Design review: a nanobody against a response regulator from Cerasicoccus

The target is a response regulator from Cerasicoccus, and the sequence used here may be only one domain of it. Proteins of this family typically relay signals through phosphorylation of a conserved aspartate. The binder is a nanobody of 118 residues. Both chains are numbered sequentially from their first residue, so the nanobody positions do not follow an antibody numbering scheme.

Target sequence: MSEIIVVDDDITMIRLVQLHLRRTKIKGHYFQNGAQCLHAATYLRPDLALLDYDLPDMKGTEIMAELRKLPGNENLPVLIFTARTSSELLPTIKGSGVSDVLTKPFSPTNLIRKIESLLPKE

Starting binder sequence: EVQLVESGGGLVQPGGSLRLSCAASGYTFNPIVNGWYRQAPGKGREFVAAIDDGGSTYYADSVKGRFTISRDNSKNTVYLQMNSLRAEDTAVYYCAAIYVYGKPKFYWGQGTQVTVSS

A model of the two together, with the target as the first chain:
């Protein structure tokens, strides 16, 4: 059973992700800010982190950096959500060490496909 | 800058007890989380225990009922009381903390060795 962390301050987005993961073997852990995510990361062992870029307390890339400080997490796959594809912001996100980027709005099929492509194979 | 220093590791017989300490310096506020991890030779990191700023505690299944995490804010120190120790508890134990200076960040200690052998 694969487990993932999902961070987005928009509860509607969290519910959307929850709904589409129900038909999969993927267990999601959902948080609305970076502090809650990092707290949970002290005792969870996620296989992937799905992070909104703009959060109330942190950028998604900053959460990625903190998660990867945990021993054994140096290569934790990270998928970043972003609503913008600006020519300045998107290259910065892609250059930060993220595993992939998903622009909003996205289709549920594309969301699941990207998550599954980044998870460890069984 | 916050520095975390573990102490209390050592050699102990199976069934014995140890208390690990993690002292924080360079900081005047409580962390939002203190935690303990361990790493045995040739194995990946394993979560052991955590305590948050509200006092809620979390334990790995492998240590529940045997280990107790606690915090003494007057000494800026977190403890791990380890009872009924087993050979499989042998590892380097690391303390960790999350402090918020505007943004949350992890801080790590250097580790202390615990060896359980007859």

Every structure and every outcome below is computed, a model's estimate of binding rather than a laboratory measurement, and whether any of these designs really binds is unknown.

The site on the target combines two helical stretches with nearby loops. The first stretch offers A35, L38, H39, T42 and Y43, a mostly nonpolar surface with a few polar groups. The second offers E62, E66 and K69, which are charged. Loop residues D57, M58, L70 and P71 complete it.

In the starting model, the binder's CDR1 and CDR2 meet the first helix: I32 rests on A35, V33 on H39 and T42, and Y58 on H39 and Y43, while D52 hydrogen-bonds to H39. CDR3 reaches both stretches. Its I98 contacts L38, P104 sits against A35, L38 and M58, K103 forms a salt bridge with E62, K105 lies against E66, and F106 touches L38, T42, E66 and L70. The framework contributes Y37, R45, F47 and W108, which between them contact T42, Y43, L70 and P71. Each trial below is compared with the baseline, the best design at that point.

1. Trial 1 is the mutation N34T in CDR1. The asparagine has no steady contact with the target, so this swaps one small polar side chain for another beside the interface. Predicted binding with N34T is likely better than the baseline's, by a plain margin, and the mutation joins the baseline. T34 makes no steady target contact either, so the contacts do not explain the gain. An indirect effect on the shape of CDR1 is possible, but nothing here shows it.

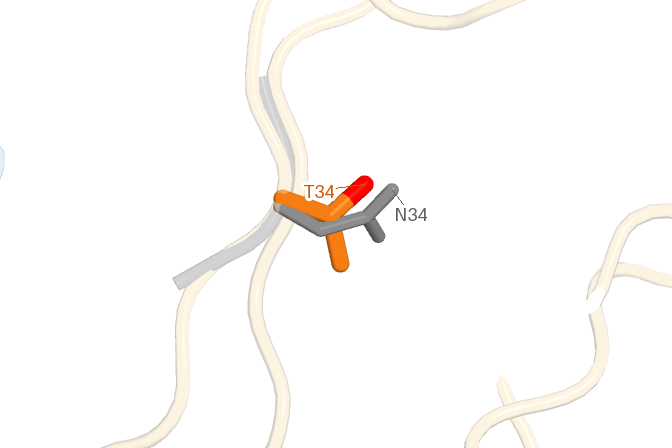
Close-up of N34T, with the old side chain in gray and the new one in orange; target residues would be blue, but none is close enough to be drawn. Each close-up shows one of several predicted models, with close polar atoms joined by dashes; the description keeps to bonds found in a majority of the models.

2. Trial 2 is K103H, in CDR3. In the baseline, K103 packs against the target's E62 and forms a salt bridge with it. With K103H in place, modelled affinity for the target worsens sharply, and the baseline stands. The model no longer places the binder with confidence, so H103 has no contacts that can be relied on. The likely reason is charge: histidine is mostly neutral near physiological pH and makes a weaker partner for a glutamate than lysine does.

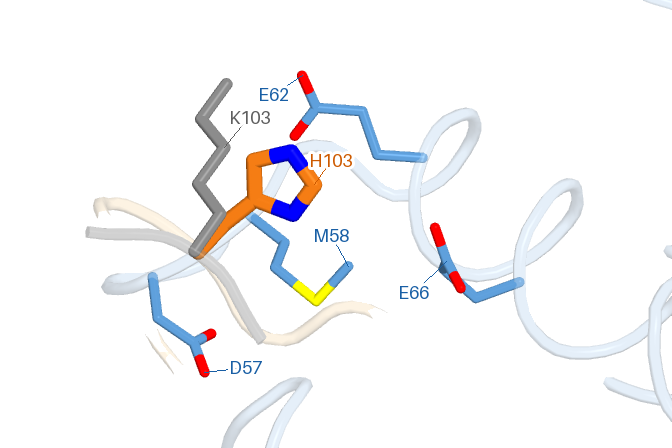
Close-up of K103H, with target residues D57, M58, E62 and E66.

3. Trial 3 pairs Y58F in CDR2 with P104M in CDR3. Y58 packs on the target's H39 and Y43, and P104 on A35 and M58. The first mutation removes only a hydroxyl group; the second replaces a rigid ring with a long, flexible side chain. Relative to the baseline, the predicted affinity of the pair is lowered by a wide margin, so neither mutation is kept. No dependable position emerges for F58 or M104. The flexibility of methionine may contribute, but the two changes arrive together and the blame cannot be divided.

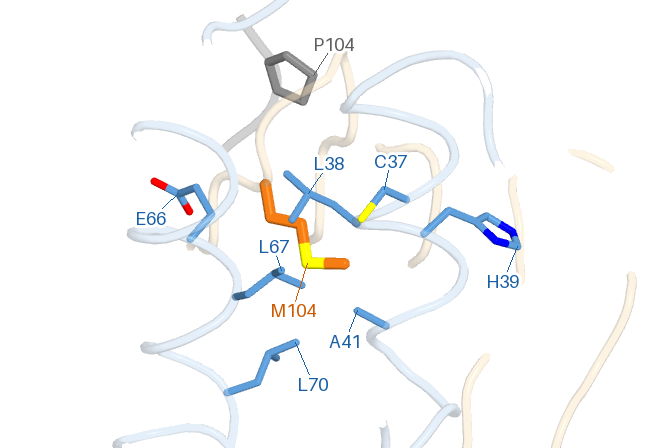
Close-up of P104M, laid onto the earlier design's pose, with target residues C37, L38, H39, A41, E66, L67 and L70.

4. Trial 4 pairs I32T in CDR1 with P104W in CDR3. Both old residues touch the target's A35, and P104 also touches M58. Threonine is more polar than isoleucine, and tryptophan is far larger than proline. In the model, the pair appears to compromise binding severely, and the baseline is unchanged. The predicted complex loses its definition, leaving no contacts to compare. A35 is a small residue that both positions share, so a poorer nonpolar fit around it is a reasonable inference, though not one that can be pinned on either mutation.

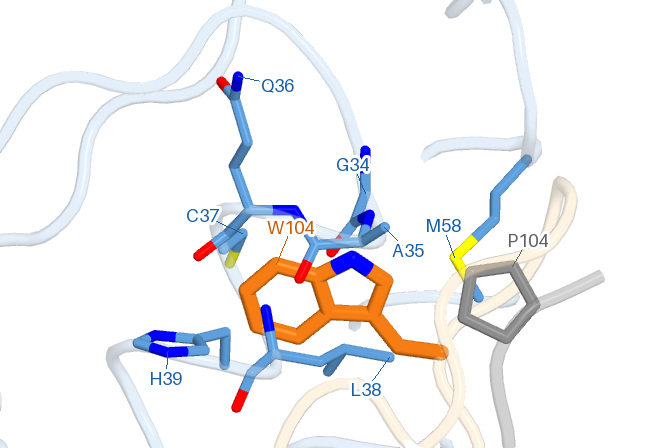
Close-up of P104W, laid onto the earlier design's pose, with target residues G34, A35, Q36, C37, L38, H39 and M58.

5. Trial 5 is I98Q, in CDR3. I98 packs on the target's L38, one nonpolar side chain against another, and glutamine puts a polar amide in its place. If I98Q is introduced into the binder, binding to the target is predicted to weaken greatly; the baseline stays as it was. The model cannot settle on how Q98 meets the target. The likely cause is polarity, since an amide gains little from facing a leucine and pays a price for giving up water.

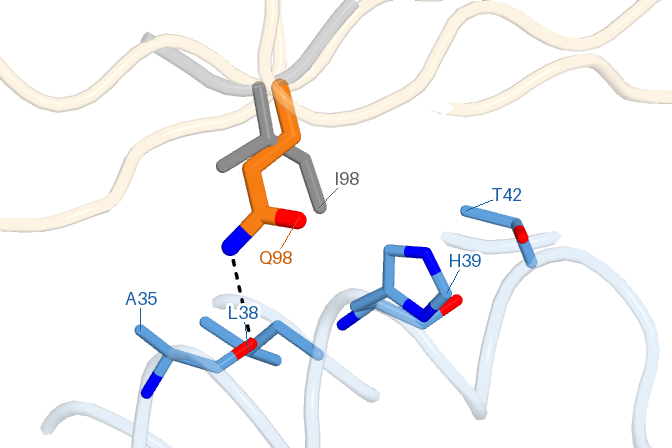
Close-up of I98Q, with target residues A35, L38, H39 and T42.

6. Trial 6 is P104Y, alone this time. The proline packs on the target's A35 and M58, and tyrosine offers a much larger aromatic surface with a hydroxyl at its tip. P104Y makes predicted binding much weaker, and proline remains in the baseline. Y104 is not placed reliably. Proline's ring restricts the backbone in a way no other residue does, so a loosened CDR3 is one plausible reason.

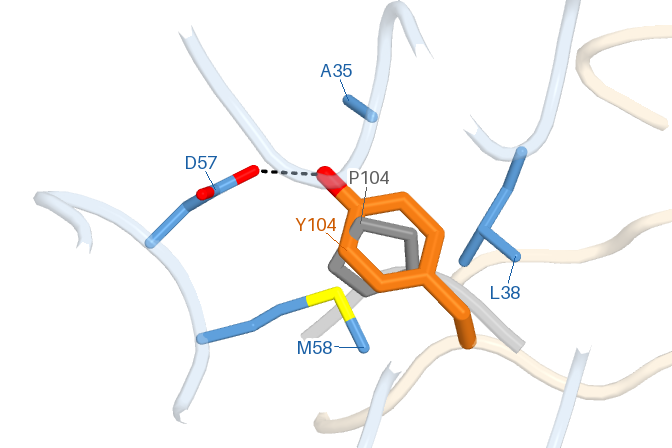
Close-up of P104Y, with target residues A35, L38, D57 and M58.

7. Trial 7 combines D52L in CDR2 with P104N in CDR3. D52 packs on the target's H39 and hydrogen-bonds to it; P104 has its usual contacts with A35 and M58. The first mutation trades a charged residue for a nonpolar one, and the second does roughly the reverse, putting a polar side chain where a nonpolar one was. The predicted interface is likely far worse than the baseline's, and both mutations are dropped. Neither new residue has a trustworthy placement. Leucine cannot make the hydrogen bond to H39, which may matter, but the change at 104 comes with it and the two effects cannot be separated.

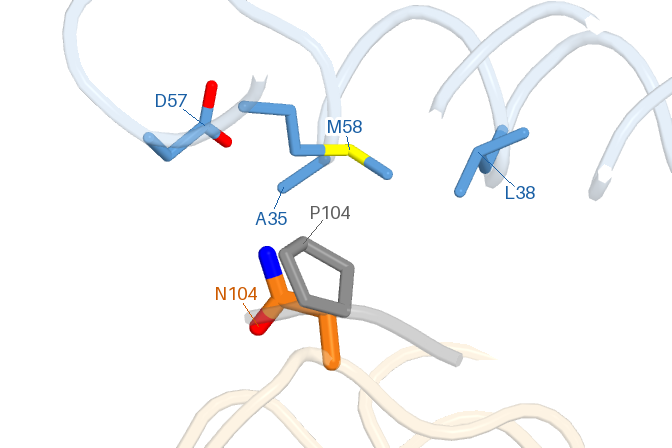
Close-up of P104N, laid onto the earlier design's pose, with target residues A35, L38, D57 and M58.

8. Trial 8 returns to position 98 with I98Y. The isoleucine still packs on the target's L38, and tyrosine keeps some nonpolar character while adding bulk and a hydroxyl. Modelled affinity for the target worsens, again by a large step, and I98 stays. The complex has no well-defined arrangement around Y98. Size is the probable problem: the space that holds an isoleucine against L38 may not admit a bulky aromatic ring.

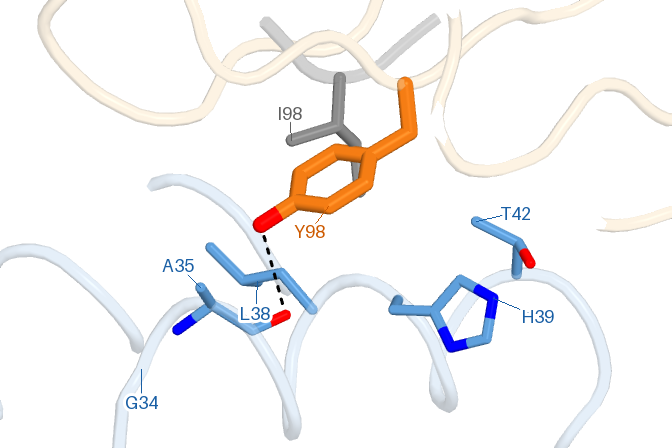
Close-up of I98Y, with target residues G34, A35, L38, H39 and T42.

9. Trial 9 is P104F. It resembles the tyrosine change at this position but lacks the hydroxyl, so it asks whether a purely nonpolar aromatic ring suits A35 and M58 of the target. Relative to the baseline, the predicted affinity of this binder is lowered, and heavily. The baseline does not move, and F104 has no reliable pose. Removing the hydroxyl does not rescue an aromatic residue here, which is consistent with a need for proline's stiffness.

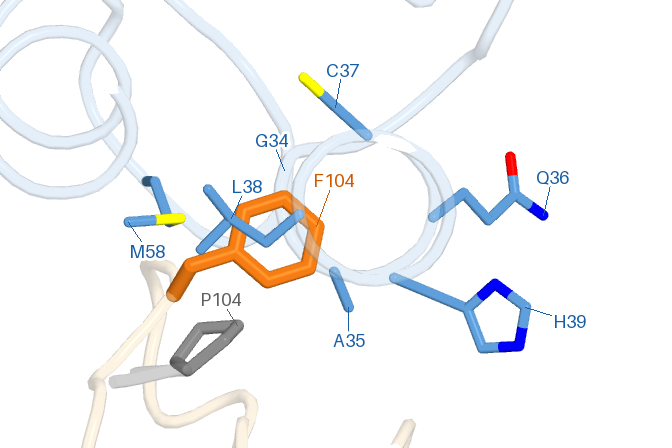
Close-up of P104F, laid onto the earlier design's pose, with target residues G34, A35, Q36, C37, L38, H39 and M58.

10. Trial 10 is P104L. Leucine is nonpolar and smaller than the aromatic residues, and the surface it would face, A35 and M58 on the target, is nonpolar too. By the model's estimate, P104L appears to compromise binding badly, and P104 is retained. The predicted placement of L104 is not dependable. Nonpolar character alone therefore seems insufficient at this position; what leucine lacks is the backbone restraint of proline.

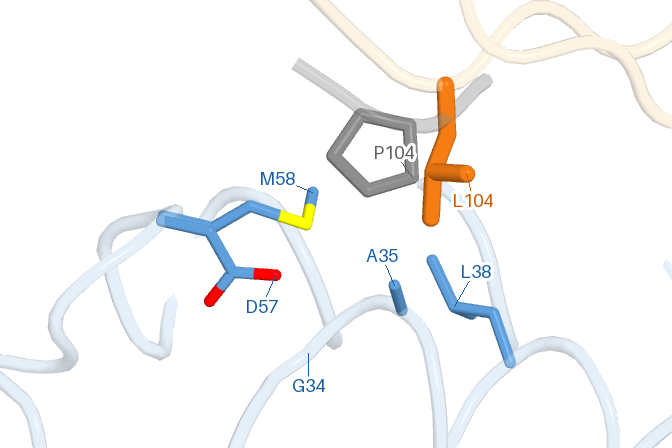
Close-up of P104L, with target residues G34, A35, L38, D57 and M58.

11. Trial 11 is K103Y. The lysine packs on the target's E62 and pairs with its negative charge. Tyrosine could offer a broad ring and a hydroxyl, but no positive charge. If K103Y is introduced into the binder, binding to the target is expected to weaken drastically, so the baseline keeps its lysine. No clear pose results for Y103. As with histidine at this position, the likely loss is the full positive charge opposite E62.

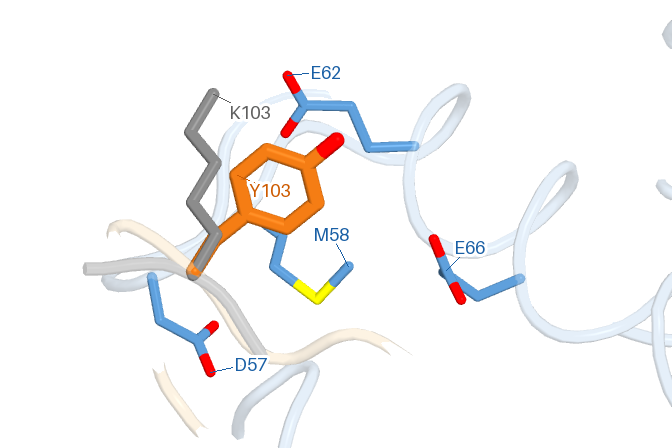
Close-up of K103Y, with target residues D57, M58, E62 and E66.

12. Trial 12 pairs I98T with P104F, both in CDR3. I98 packs on the target's L38, and P104 on A35 and M58. Threonine is smaller and more polar than isoleucine, while phenylalanine is larger than proline. Together they make predicted binding much weaker, and the baseline carries on unchanged. Neither T98 nor F104 is positioned with confidence. P104F alone already has a large predicted cost, so this trial says little about threonine at 98.

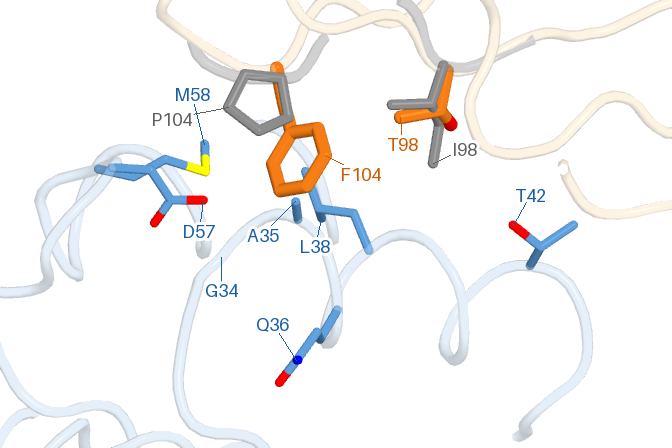
Close-up of P104F and I98T, laid onto the earlier design's pose, with target residues G34, A35, Q36, L38, T42, D57 and M58.

13. Trial 13 is I98L. The two side chains have the same atoms arranged differently: isoleucine branches next to the backbone, leucine one carbon further out. The old residue packs on the target's L38. The predicted interface with I98L is likely better than the baseline's, by a plain margin, and L98 enters the baseline. It keeps the contact with L38 and adds one with H39. The probable reason is that leucine's shape lets it cover more of the helix surface while staying fully nonpolar.

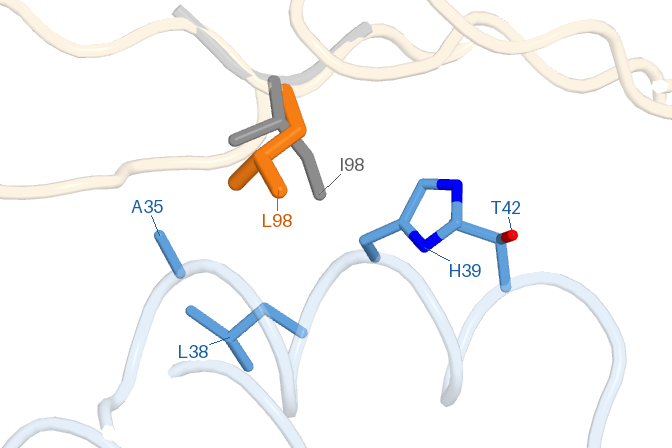
Close-up of I98L, with target residues A35, L38, H39 and T42.

14. Trial 14 pairs V33I in CDR1 with G102P in CDR3. V33 packs on the target's H39 and T42, and isoleucine extends it by one carbon. G102 has no steady contact, and proline there stiffens a flexible point in the loop. Modelled affinity for the target improves plainly, and both mutations are carried forward. I33 keeps its old contacts and adds Y43, while P102 still touches nothing steadily. Elsewhere I32 packs on A35, but K103 loses its packing on E62 and F106 its packing on T42. The extra reach of isoleucine may help, though a stiffer loop could equally contribute, and the pair is not separated.

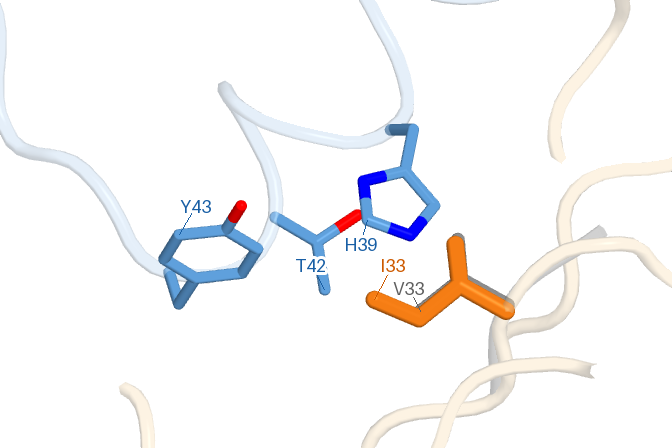
Close-up of V33I, with target residues H39, T42 and Y43.

15. Trial 15 combines A50S in CDR2 with K105H in CDR3. A50 only grazes the target's T42, and K105 comes just within reach of E66. Relative to the baseline, the predicted affinity is lowered by a large amount, and both mutations are set aside. Yet H105 packs on E66 and hydrogen-bonds to both E66 and K69, and F106 regains T42. Against that, S50 has no steady contact, I33 loses Y43, F47 loses T42, and Y37 loses its hydrogen bond to the backbone of T42. The likely reading is that new polar contacts at the second helix do not repay losses around T42 and Y43, whichever mutation causes them.

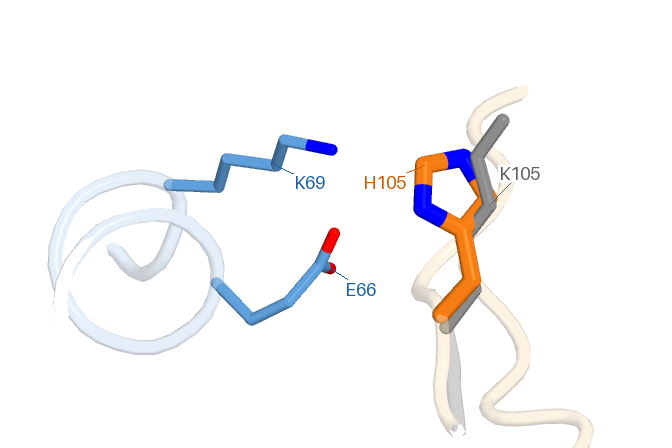
Close-up of K105H, with target residues E66 and K69.

16. Trial 16 is F106L, in CDR3. The phenylalanine packs on the target's L38 and L70, and its backbone hydrogen-bonds to E66. In prediction, F106L appears to compromise binding, plainly though not drastically, and F106 stays. The backbone hydrogen bond survives, as expected when only the side chain changes. L106 still packs on L70 and now on E66, but it no longer reaches L38. The simplest inference is that leucine, smaller and not aromatic, covers less of the nonpolar surface.

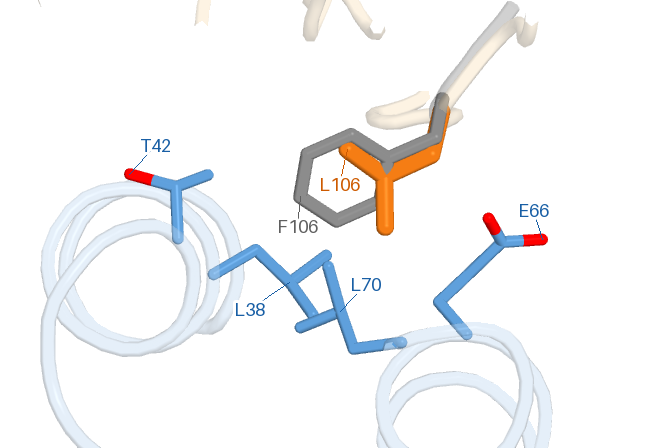
Close-up of F106L, with target residues L38, T42, E66 and L70.

17. Trial 17 pairs Y58G in CDR2 with V100Q in CDR3. Y58 now packs on the target's Y43 only, and V100 merely brushes A35. Glycine removes a whole aromatic side chain, and glutamine makes position 100 polar. If both are introduced into the binder, binding to the target is predicted to improve, by a plain margin, and both join the baseline. G58 makes only marginal contact with Y43, and Q100 stays as peripheral as the valine. A50 now packs on Y43, but I32 loses A35, Y37 loses its hydrogen bond to the backbone of T42, and K105 comes near the like-charged K69. Removing the bulk of Y58 may let A50 meet Y43, but the contacts as a whole do not account for the gain, and neither mutation can claim it.

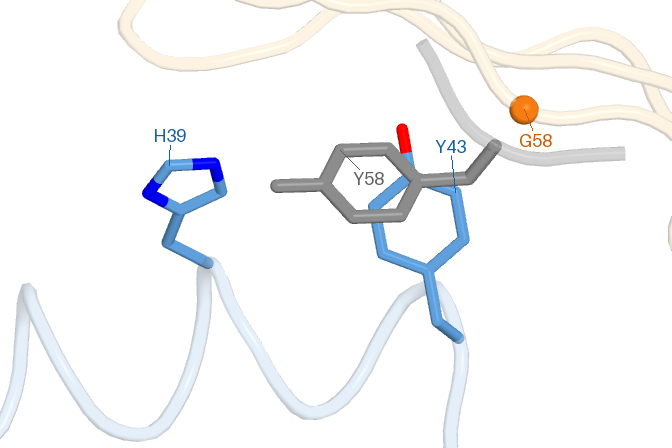
Close-up of Y58G, with target residues H39 and Y43.

18. Trial 18 is P104Y again, now in a baseline with a different CDR3 and CDR2. The proline packs on the target's A35, D57 and M58. P104Y makes predicted binding much weaker, just as it does in the earlier background, and proline stays. This time the model does show contacts: Y104 touches the same three residues, and the only listed loss is L98's packing on H39. That is a small change for so large a drop, so the contacts explain little of it. A strained or loosened CDR3 remains a possibility.

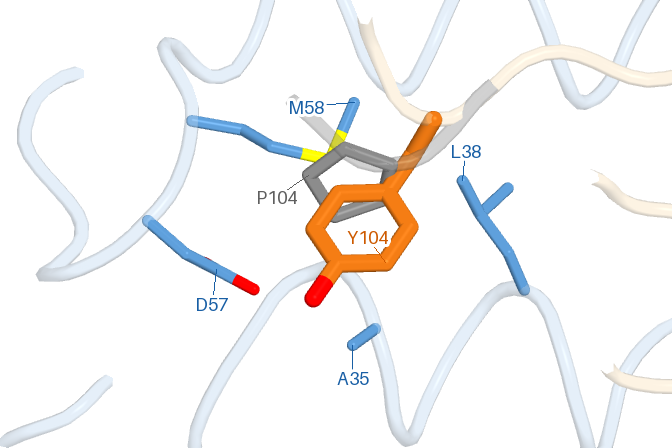
Close-up of P104Y, with target residues A35, L38, D57 and M58.

19. Trial 19 is I33D, in CDR1. The isoleucine packs on the target's H39, T42 and Y43, and aspartate replaces it with a shorter, negatively charged side chain. The predicted interface is likely far worse than the baseline's, and I33 is kept. D33 still packs on H39 and Y43 and gains hydrogen bonds to T42 and Y43, while F106 adds packing on E66. More hydrogen bonds do not bring better predicted binding here. The probable cost is that of taking a charge out of water in a place that had suited a nonpolar side chain.

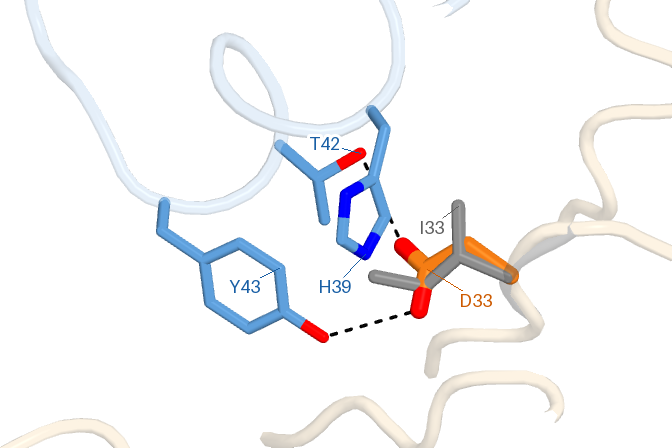
Close-up of I33D, with target residues H39, T42 and Y43.

The best design overall is therefore the baseline left by trial 17. It carries N34T, I98L, V33I, G102P, Y58G and V100Q, its predicted binding is far better than that of the starting binder, and its modelled interface is well defined.

Final binder sequence: EVQLVESGGGLVQPGGSLRLSCAASGYTFNPIITGWYRQAPGKGREFVAAIDDGGSTGYADSVKGRFTISRDNSKNTVYLQMNSLRAEDTAVYYCAALYQYPKPKFYWGQGTQVTVSS

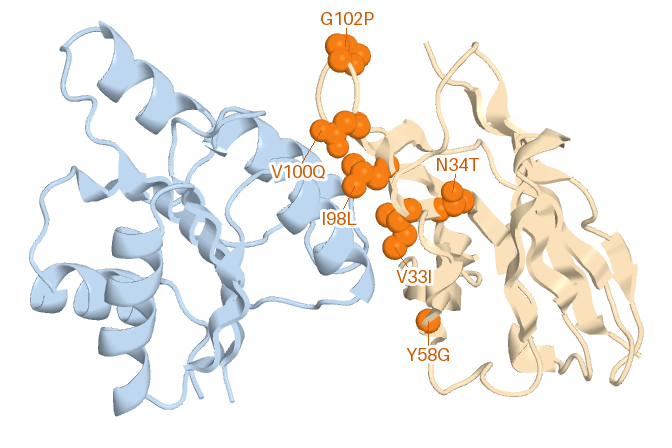
The whole final complex, with the target in pale blue, the binder in pale orange and the side chains that differ from the start shown as orange spheres.

What this target wants from a binder, as far as the predictions go, is a nonpolar core held by a stiff CDR3 and flanked by a few well-placed polar contacts. At position 98, facing L38 and H39, they favor leucine; isoleucine is acceptable, whereas glutamine and tyrosine each fail alone. At position 33, facing H39, T42 and Y43, they favor a branched nonpolar residue and speak strongly against aspartate. The step from valine to isoleucine looks helpful but was only seen together with G102P.

Position 104, against A35, D57 and M58, is the least forgiving. Tyrosine, phenylalanine and leucine all fail there as single mutations, and methionine, tryptophan and asparagine fail in pairs, so proline is best left alone. Position 103 calls for lysine opposite E62, since neither histidine nor tyrosine replaces it. Position 106 favors phenylalanine, which spans L38 and L70, over leucine. D52, with its hydrogen bond to H39, is worth keeping, although its only replacement was tested alongside a change at 104.

Some lessons stay open. Losing the large side chain at 58 is tolerated in company with V100Q, but the benefit belongs to the pair. N34T helps without touching the target. K105 sits between E66 and the like-charged K69, which makes it an imperfect fit, yet histidine there failed together with A50S. The general caution is that an added contact, even a hydrogen bond, is no guarantee: the predictions favor preserving the nonpolar fit around L38, H39, T42 and Y43 before adding polar groups.